The binder covers a long, mostly helical surface of an acyl carrier protein from Streptomyces, where aliphatic and aromatic side chains lie alongside a few acidic ones. The binder is an 80-residue miniprotein that meets this surface with two helices.

Target sequence: MLCHSASVTETEMMQRVIAILTQAKVTADGLSEDEAFEDLNSDTQLIGQLIRETLDFDSIVVGSNDPQDVANAVADALTERVGLLASCFVAAFVHLASHYDAGDGSSARVLQQFALAWELDESD

Starting binder: MSKKDKSFLQLILKIFFKVLEQFKDEVVELLEELKDEFSSDDDNDEIDEIFDDVEDEVDDKFDEAAEDFFEAFVSEIDEY

Folding the sequences together gives this model.
Amino acid sequence: MLCHSASVTETEMMQRVIAILTQAKVTADGLSEDEAFEDLNSDTQLIGQLIRETLDFDSIVVGSNDPQDVANAVADALTERVGLLASCFVAAFVHLASHYDAGDGSSARVLQQFALAWELDESD
Amino acid sequence: MSKKDKSFLQLILKIFFKVLEQFKDEVVELLEELKDEFSSDDDNDEIDEIFDDVEDEVDDKFDEAAEDFFEAFVSEIDEY
């Protein structure tokens, strides 16, 4: 009856994502998108703190001394945690995009332009 | 207003994919630290291979997840 105490992280994860996005909004005031990203990217305290709090390595419990079991359990646990983090980012983005679309914007076009730019960066 | 909102949406996407990339790097680094703990006497090729294989799988999974999460963004928007 004890394995449910670790599931409290969803609300905390969303709060952490909102805090980063709120700080990004403050940073972006008076800056271009690229300038704001460079400031946030060079300030590893915000992104690095989110990553360390999400990793929470000490909370991973492995009941085996077998190296294969340990490697798999750690990778699975941390992959699951990044899935929760990604879900929170998607939810926040969709919420903000719905307000952008309610005006005269097109968030679908924003995503398509981003996807094209991202794919070109990968192709050398 | 909506031009600033466009720039903010683009910023969020950049932040998200940077977070994914850095999280992957930290997972691999943690797996490397565990590998060193298990192979402290330097003669454990089997242990090194176990952790290297899992690290490769993590790299592959995160690369696939970045593409899948990007497609999930598009799918969630299209429902509106």

All structures and binding changes here come from computer prediction, not from experiment. Substituted residues belong to the binder, and the residues they touch belong to the target. Each mutant is built from the best design so far and compared with it.

## Mutant 1

Problem: In the first helix, Leu9 lies against Phe93, Leu96, Ala97, Tyr100 and Val110, and Phe16 against Ala86 and Phe89. What follows from changing leucine 9 to asparagine and phenylalanine 16 to alanine?

Solution: The pair is predicted to weaken binding and is dropped. Asn9 only grazes Tyr100 and Val110, while Ala16 keeps just Phe89. Lost hydrophobic burial at either site is the likely cause.

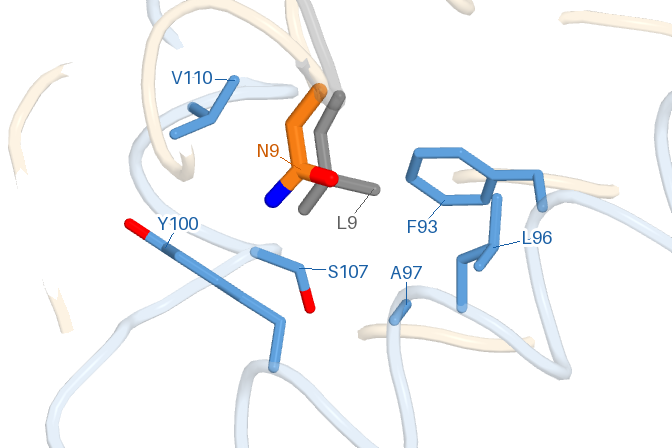
Leucine 9 to asparagine near Phe93 and Tyr100, with the old side chain gray, the new one orange and target residues blue. Only one of the repeated predictions is pictured each time, with dashes for its possible hydrogen bonds; the description keeps to bonds found in a majority of the models.

## Mutant 2

Problem: Ser7 brushes Glu33, while Lys14 touches Phe37 and forms salt bridges with Glu33 and Asp34. What about serine 7 to glycine with lysine 14 to arginine?

Solution: Predicted binding hardly moves, so the starting design stays. Gly7 has no lasting contact and Arg14 merely skims Phe114, suggesting that these salt bridges contribute little.

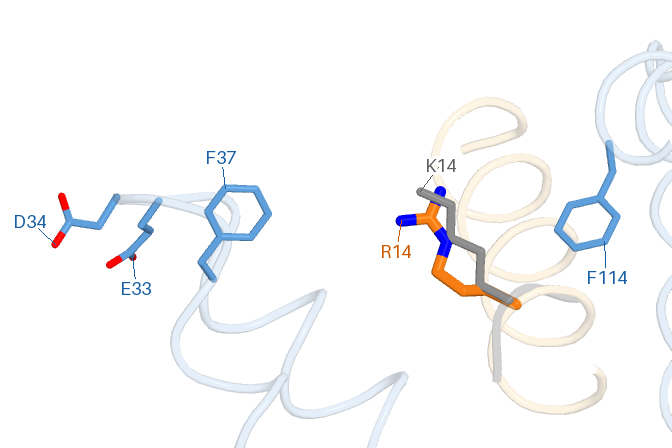
Lysine 14 to arginine, with target Glu33, Asp34, Phe37 and Phe114.

## Mutant 3

Problem: Phe23 sits among Ile51, Thr54, Leu55, Leu78 and Val82, and Phe69, in the second helix, meets Ala86. How do phenylalanine 23 to leucine and phenylalanine 69 to aspartate fare?

Solution: Binding is predicted to stay similar, and neither is kept. Asp69 scarcely reaches the target, but Leu23 retains all its partners except Leu78, so a smaller hydrophobic residue seems sufficient there.

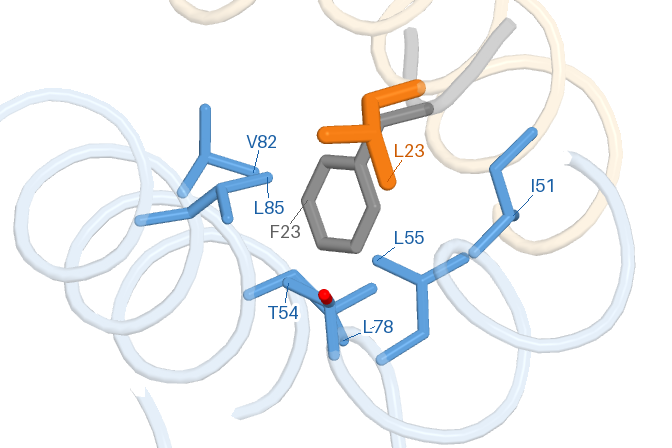
Phenylalanine 23 to leucine among target Ile51, Leu55, Leu78 and Val82.

## Mutant 4

Problem: Phe16 contacts Ala86 and Phe89, and Gln22 contacts Ile51. What comes of phenylalanine 16 to tyrosine and glutamine 22 to tyrosine?

Solution: With no appreciable change in predicted binding, both are set aside. Tyr16 keeps the same partners and Tyr22 adds Gly48, so the packing is probably much as before.

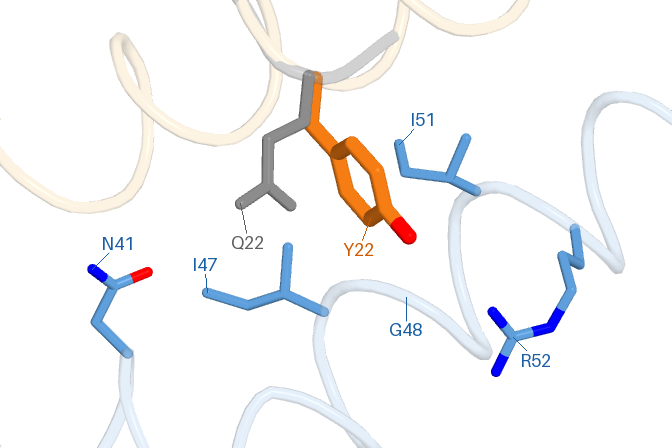
Glutamine 22 to tyrosine beside target Gly48 and Ile51.

## Mutant 5

Problem: Phe23 occupies the patch around Ile51 and Val82, while Phe73 rests on Phe93 and Leu111. What do phenylalanine 23 to methionine and phenylalanine 73 to glycine do?

Solution: They are predicted to strengthen binding, and both carry forward. Met23 trades Leu78 for Leu85, Gly73 nearly loses contact, and binder Phe69 gains target Phe89. Flexible methionine may fit the patch better, or removing a ring may let the second helix settle.

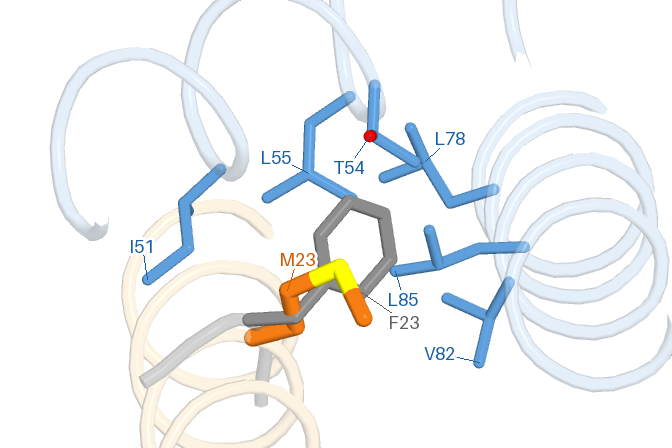
Phenylalanine 23 to methionine among target Ile51, Leu78, Val82 and Leu85.

## Mutant 6

Problem: Lys14 now touches Phe37 and Phe114, and Met23 touches Ile51, Thr54, Leu55, Val82 and Leu85. What if we change lysine 14 to glutamate and methionine 23 to tryptophan?

Solution: This mutant is predicted to weaken binding and is discarded. Trp23 adds Met13 and Arg81, but binder Val19 and Leu34 lose contacts, and Glu14 only grazes Phe114. The bulky ring may wedge the surfaces apart, or target Glu33 and Asp34 may repel the glutamate.

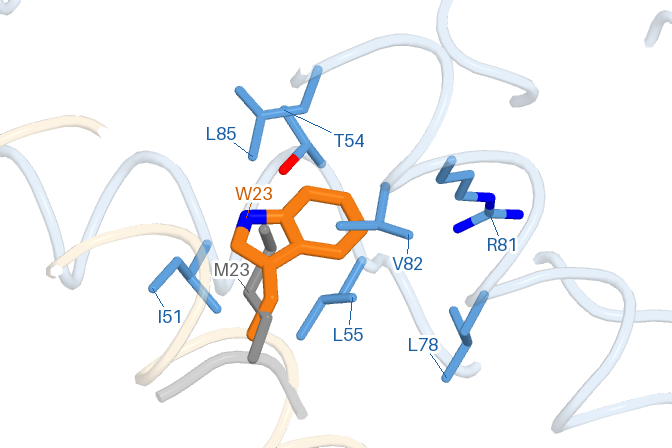
Methionine 23 to tryptophan, with target Ile51, Arg81, Val82 and Leu85.

## Mutant 7

Problem: Asp5 leans on Tyr100, and Leu13 on Phe93, Leu111 and Phe114. What is the effect of aspartate 5 to tryptophan with leucine 13 to valine?

Solution: Modelled binding holds level, and neither is adopted. Trp5 adds Leu96 and His99, while Val13 keeps only Phe93. Gain and loss may cancel, or both may matter little.

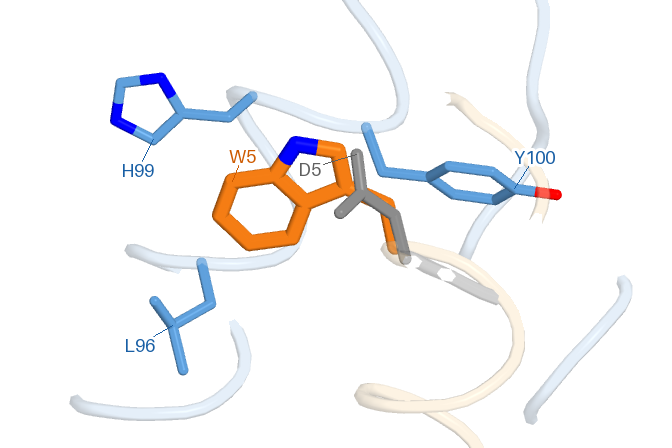
Aspartate 5 to tryptophan near target Leu96, His99 and Tyr100.

## Mutant 8

Problem: Gln10 skims Val110 and Gln113, and Val19 meets Ile47 and Leu50. How does binding respond to glutamine 10 to arginine and valine 19 to isoleucine?

Solution: The prediction is essentially unchanged, so the best design so far stands. Arg10 forms a salt bridge with Glu33, and Ile19 swaps Ile47 for Phe89. Competition from water may leave the charge pair worth little.

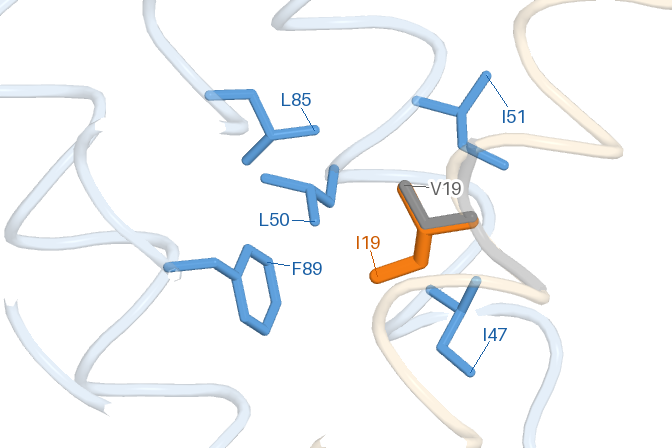
Valine 19 to isoleucine among target Ile47, Leu50 and Phe89.

## Mutant 9

Problem: Leu13 contacts Phe93, Leu111 and Phe114, and Leu30 contacts Phe57 and Val74. What happens with leucine 13 to glutamate and leucine 30 to phenylalanine?

Solution: Together they are predicted to strengthen binding, giving a new best design so far. Phe30 keeps the same partners, Glu13 leaves the interface, and binder Met1 gains target Ala97 and Tyr100. The ring may fill the space beside Phe57 better, though neither substitution is tested alone.

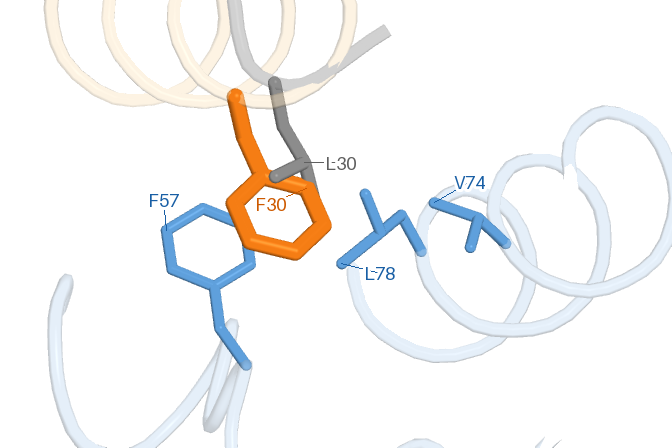
Leucine 30 to phenylalanine beside target Phe57, Val74 and Leu78.

## Mutant 10

Problem: Met1, at the chain's tip, touches Ala97 and Tyr100, while Glu26 brushes Ile51, Leu55 and Phe57. What about methionine 1 to serine and glutamate 26 to lysine?

Solution: Neither is kept, as computed binding is about the same. Ser1 retains Tyr100, and Lys26 brushes the same residues, probably too lightly for its charge to matter.

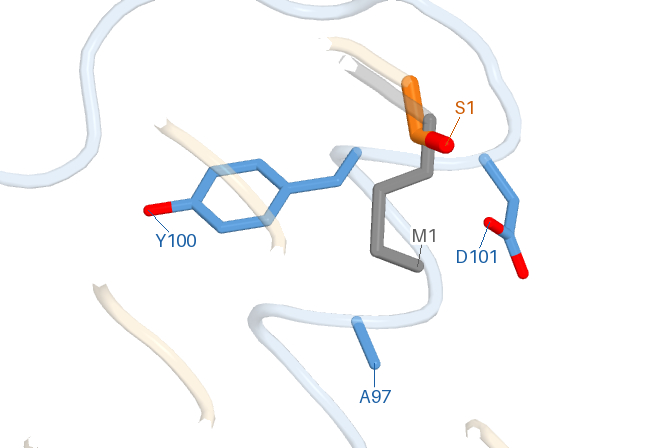
Methionine 1 to serine near target Ala97 and Tyr100.

## Mutant 11

Problem: Met1 still touches Ala97 and Tyr100, and Ala65, in the second helix, just reaches Ala86. What results from methionine 1 to serine with alanine 65 to leucine?

Solution: The combination is predicted to strengthen binding, and both are retained. Ser1 has no stable contact, while Leu65 settles against Val82, Gly83 and Ala86. Since the serine also appears in the neutral Mutant 10, leucine filling a gap is the likelier explanation.

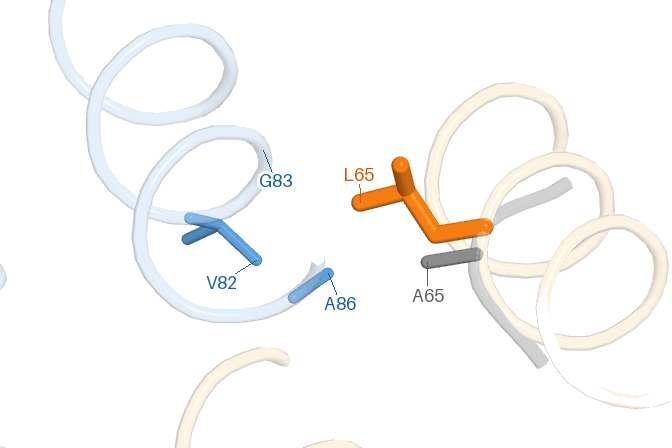
Alanine 65 to leucine, with target Val82, Gly83 and Ala86.

## Mutant 12

Problem: Lys18 rests on Phe37, and Glu26 now on Leu55. How do lysine 18 to leucine and glutamate 26 to lysine fare?

Solution: They leave predicted binding much the same and are dropped. Leu18 gives up Phe37 and grazes Asn41 and Ile47, while Lys26 keeps Leu55. The lost contact appears dispensable.

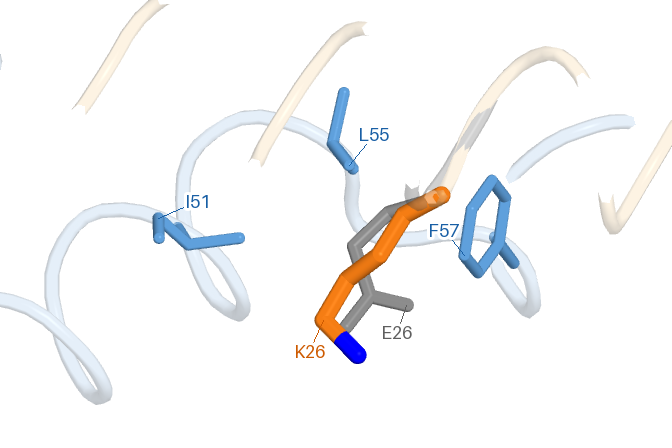
Glutamate 26 to lysine near target Ile51, Leu55 and Phe57.

## Mutant 13

Problem: Val19 meets Ile47 and Leu50, whereas binder Val74 has no regular partner. What do valine 19 to isoleucine and valine 74 to threonine do?

Solution: No real shift in binding is predicted, and neither carries forward. Ile19 moves to Phe89, apparently an even hydrophobic trade, and Thr74 stays off the interface.

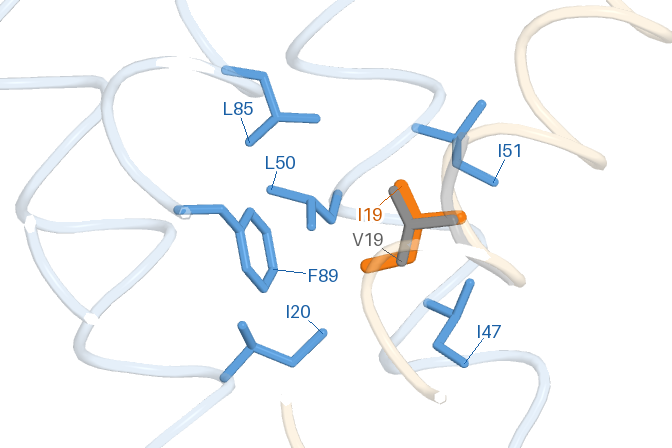
Valine 19 to isoleucine, with target Ile47, Leu50 and Phe89.

## Mutant 14

Problem: Ser7 lies against Glu33, and Met23 against Ile51, Thr54, Val82 and Leu85. What follows from serine 7 to arginine and methionine 23 to lysine?

Solution: The pair is predicted to weaken binding greatly and is rejected. Arg7 loses contact, and binder Lys14 parts from target Asp34 and Phe37. Lys23 hydrogen-bonds to the Ile51 backbone but sits among Ile51, Leu55 and Val82, where that bond probably cannot repay the cost of burying a charge.

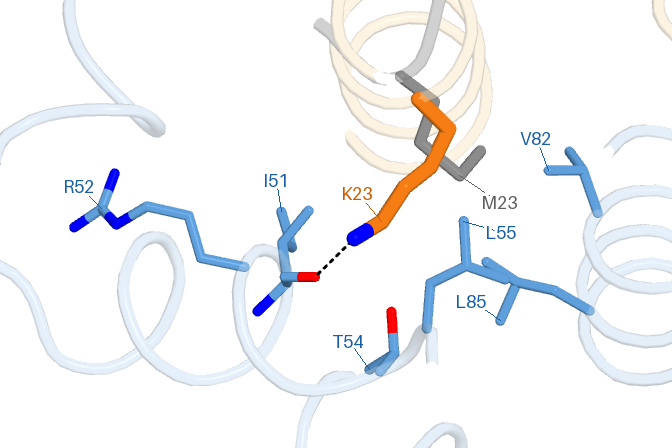
Methionine 23 to lysine among target Ile51, Leu55 and Val82.

## Mutant 15

Problem: Asp5 touches Tyr100, and Glu26 touches Leu55. What if we change aspartate 5 to serine and glutamate 26 to arginine?

Solution: Expected binding is steady, so both are left behind. Each new residue keeps the old partner, suggesting that neither contact needs a negative charge.

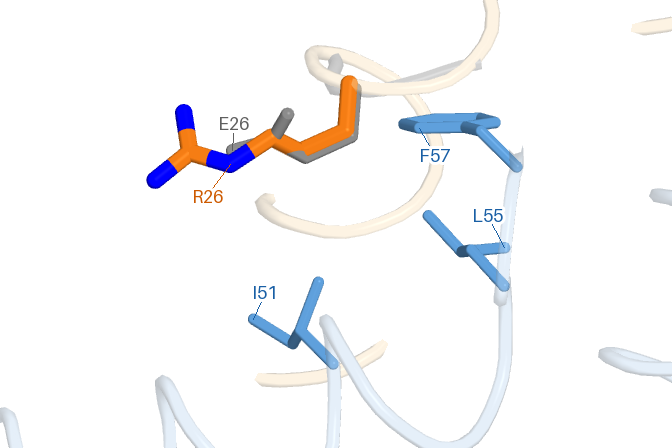
Glutamate 26 to arginine beside target Ile51, Leu55 and Phe57.

## Mutant 16

Problem: Ile12 contacts Leu21 and Phe93, and Lys61 contacts Thr79. What comes of isoleucine 12 to methionine and lysine 61 to tyrosine?

Solution: Binding is predicted to remain comparable, and neither is adopted. Met12 adds Leu96, while Tyr61 adds Val82 and a hydrogen bond to the Thr79 backbone. These gains do not explain the flat result, though losses at binder Glu26 and Leu65 may offset them.

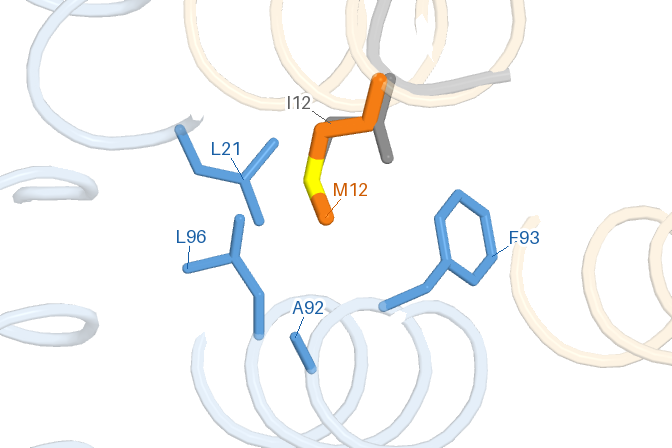
Isoleucine 12 to methionine near target Leu21, Phe93 and Leu96.

## What the predictions favor

Mutant 11 is the overall best and is predicted to bind far more strongly than the starting design. It carries Ser1, Glu13, Met23, Phe30, Leu65 and Gly73.

Final binder: SSKKDKSFLQLIEKIFFKVLEQMKDEVVEFLEELKDEFSSDDDNDEIDEIFDDVEDEVDDKFDELAEDFFEAGVSEIDEY

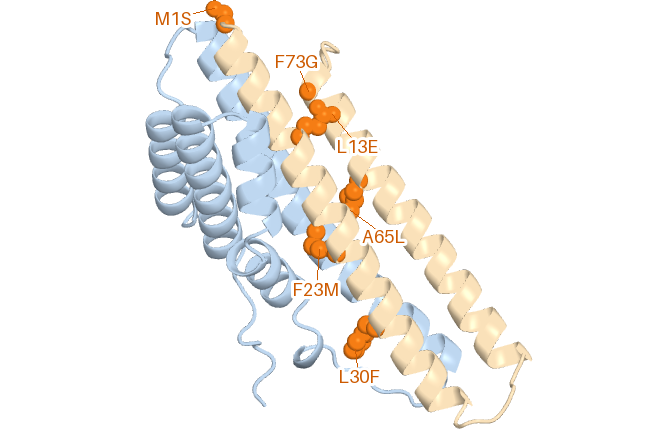
The final complex, with the target pale blue, the binder pale orange and side chains that differ from the start as orange spheres.

The predictions favor a long hydrophobic face on the binder. In the first helix, that means leucine at 9 against target Phe93 and Tyr100, an aromatic ring at 16 against Phe89, a medium-sized nonpolar chain such as methionine at 23 between Ile51 and Val82, and phenylalanine at 30 beside Phe57. In the second helix, they favor leucine at 65 against target Val82 and Ala86. Because the substitutions come in pairs, these assignments are inferences.

Binder positions 5, 13 and 26 tolerate varied side chains, position 73 needs no ring, and salt bridges to target Glu33 and Asp34 seem to offer little. The predictions argue against stripping hydrophobic bulk from binder positions 9 and 16 together, against pairing tryptophan at 23 with glutamate at 14, and most of all against burying a charge at 23.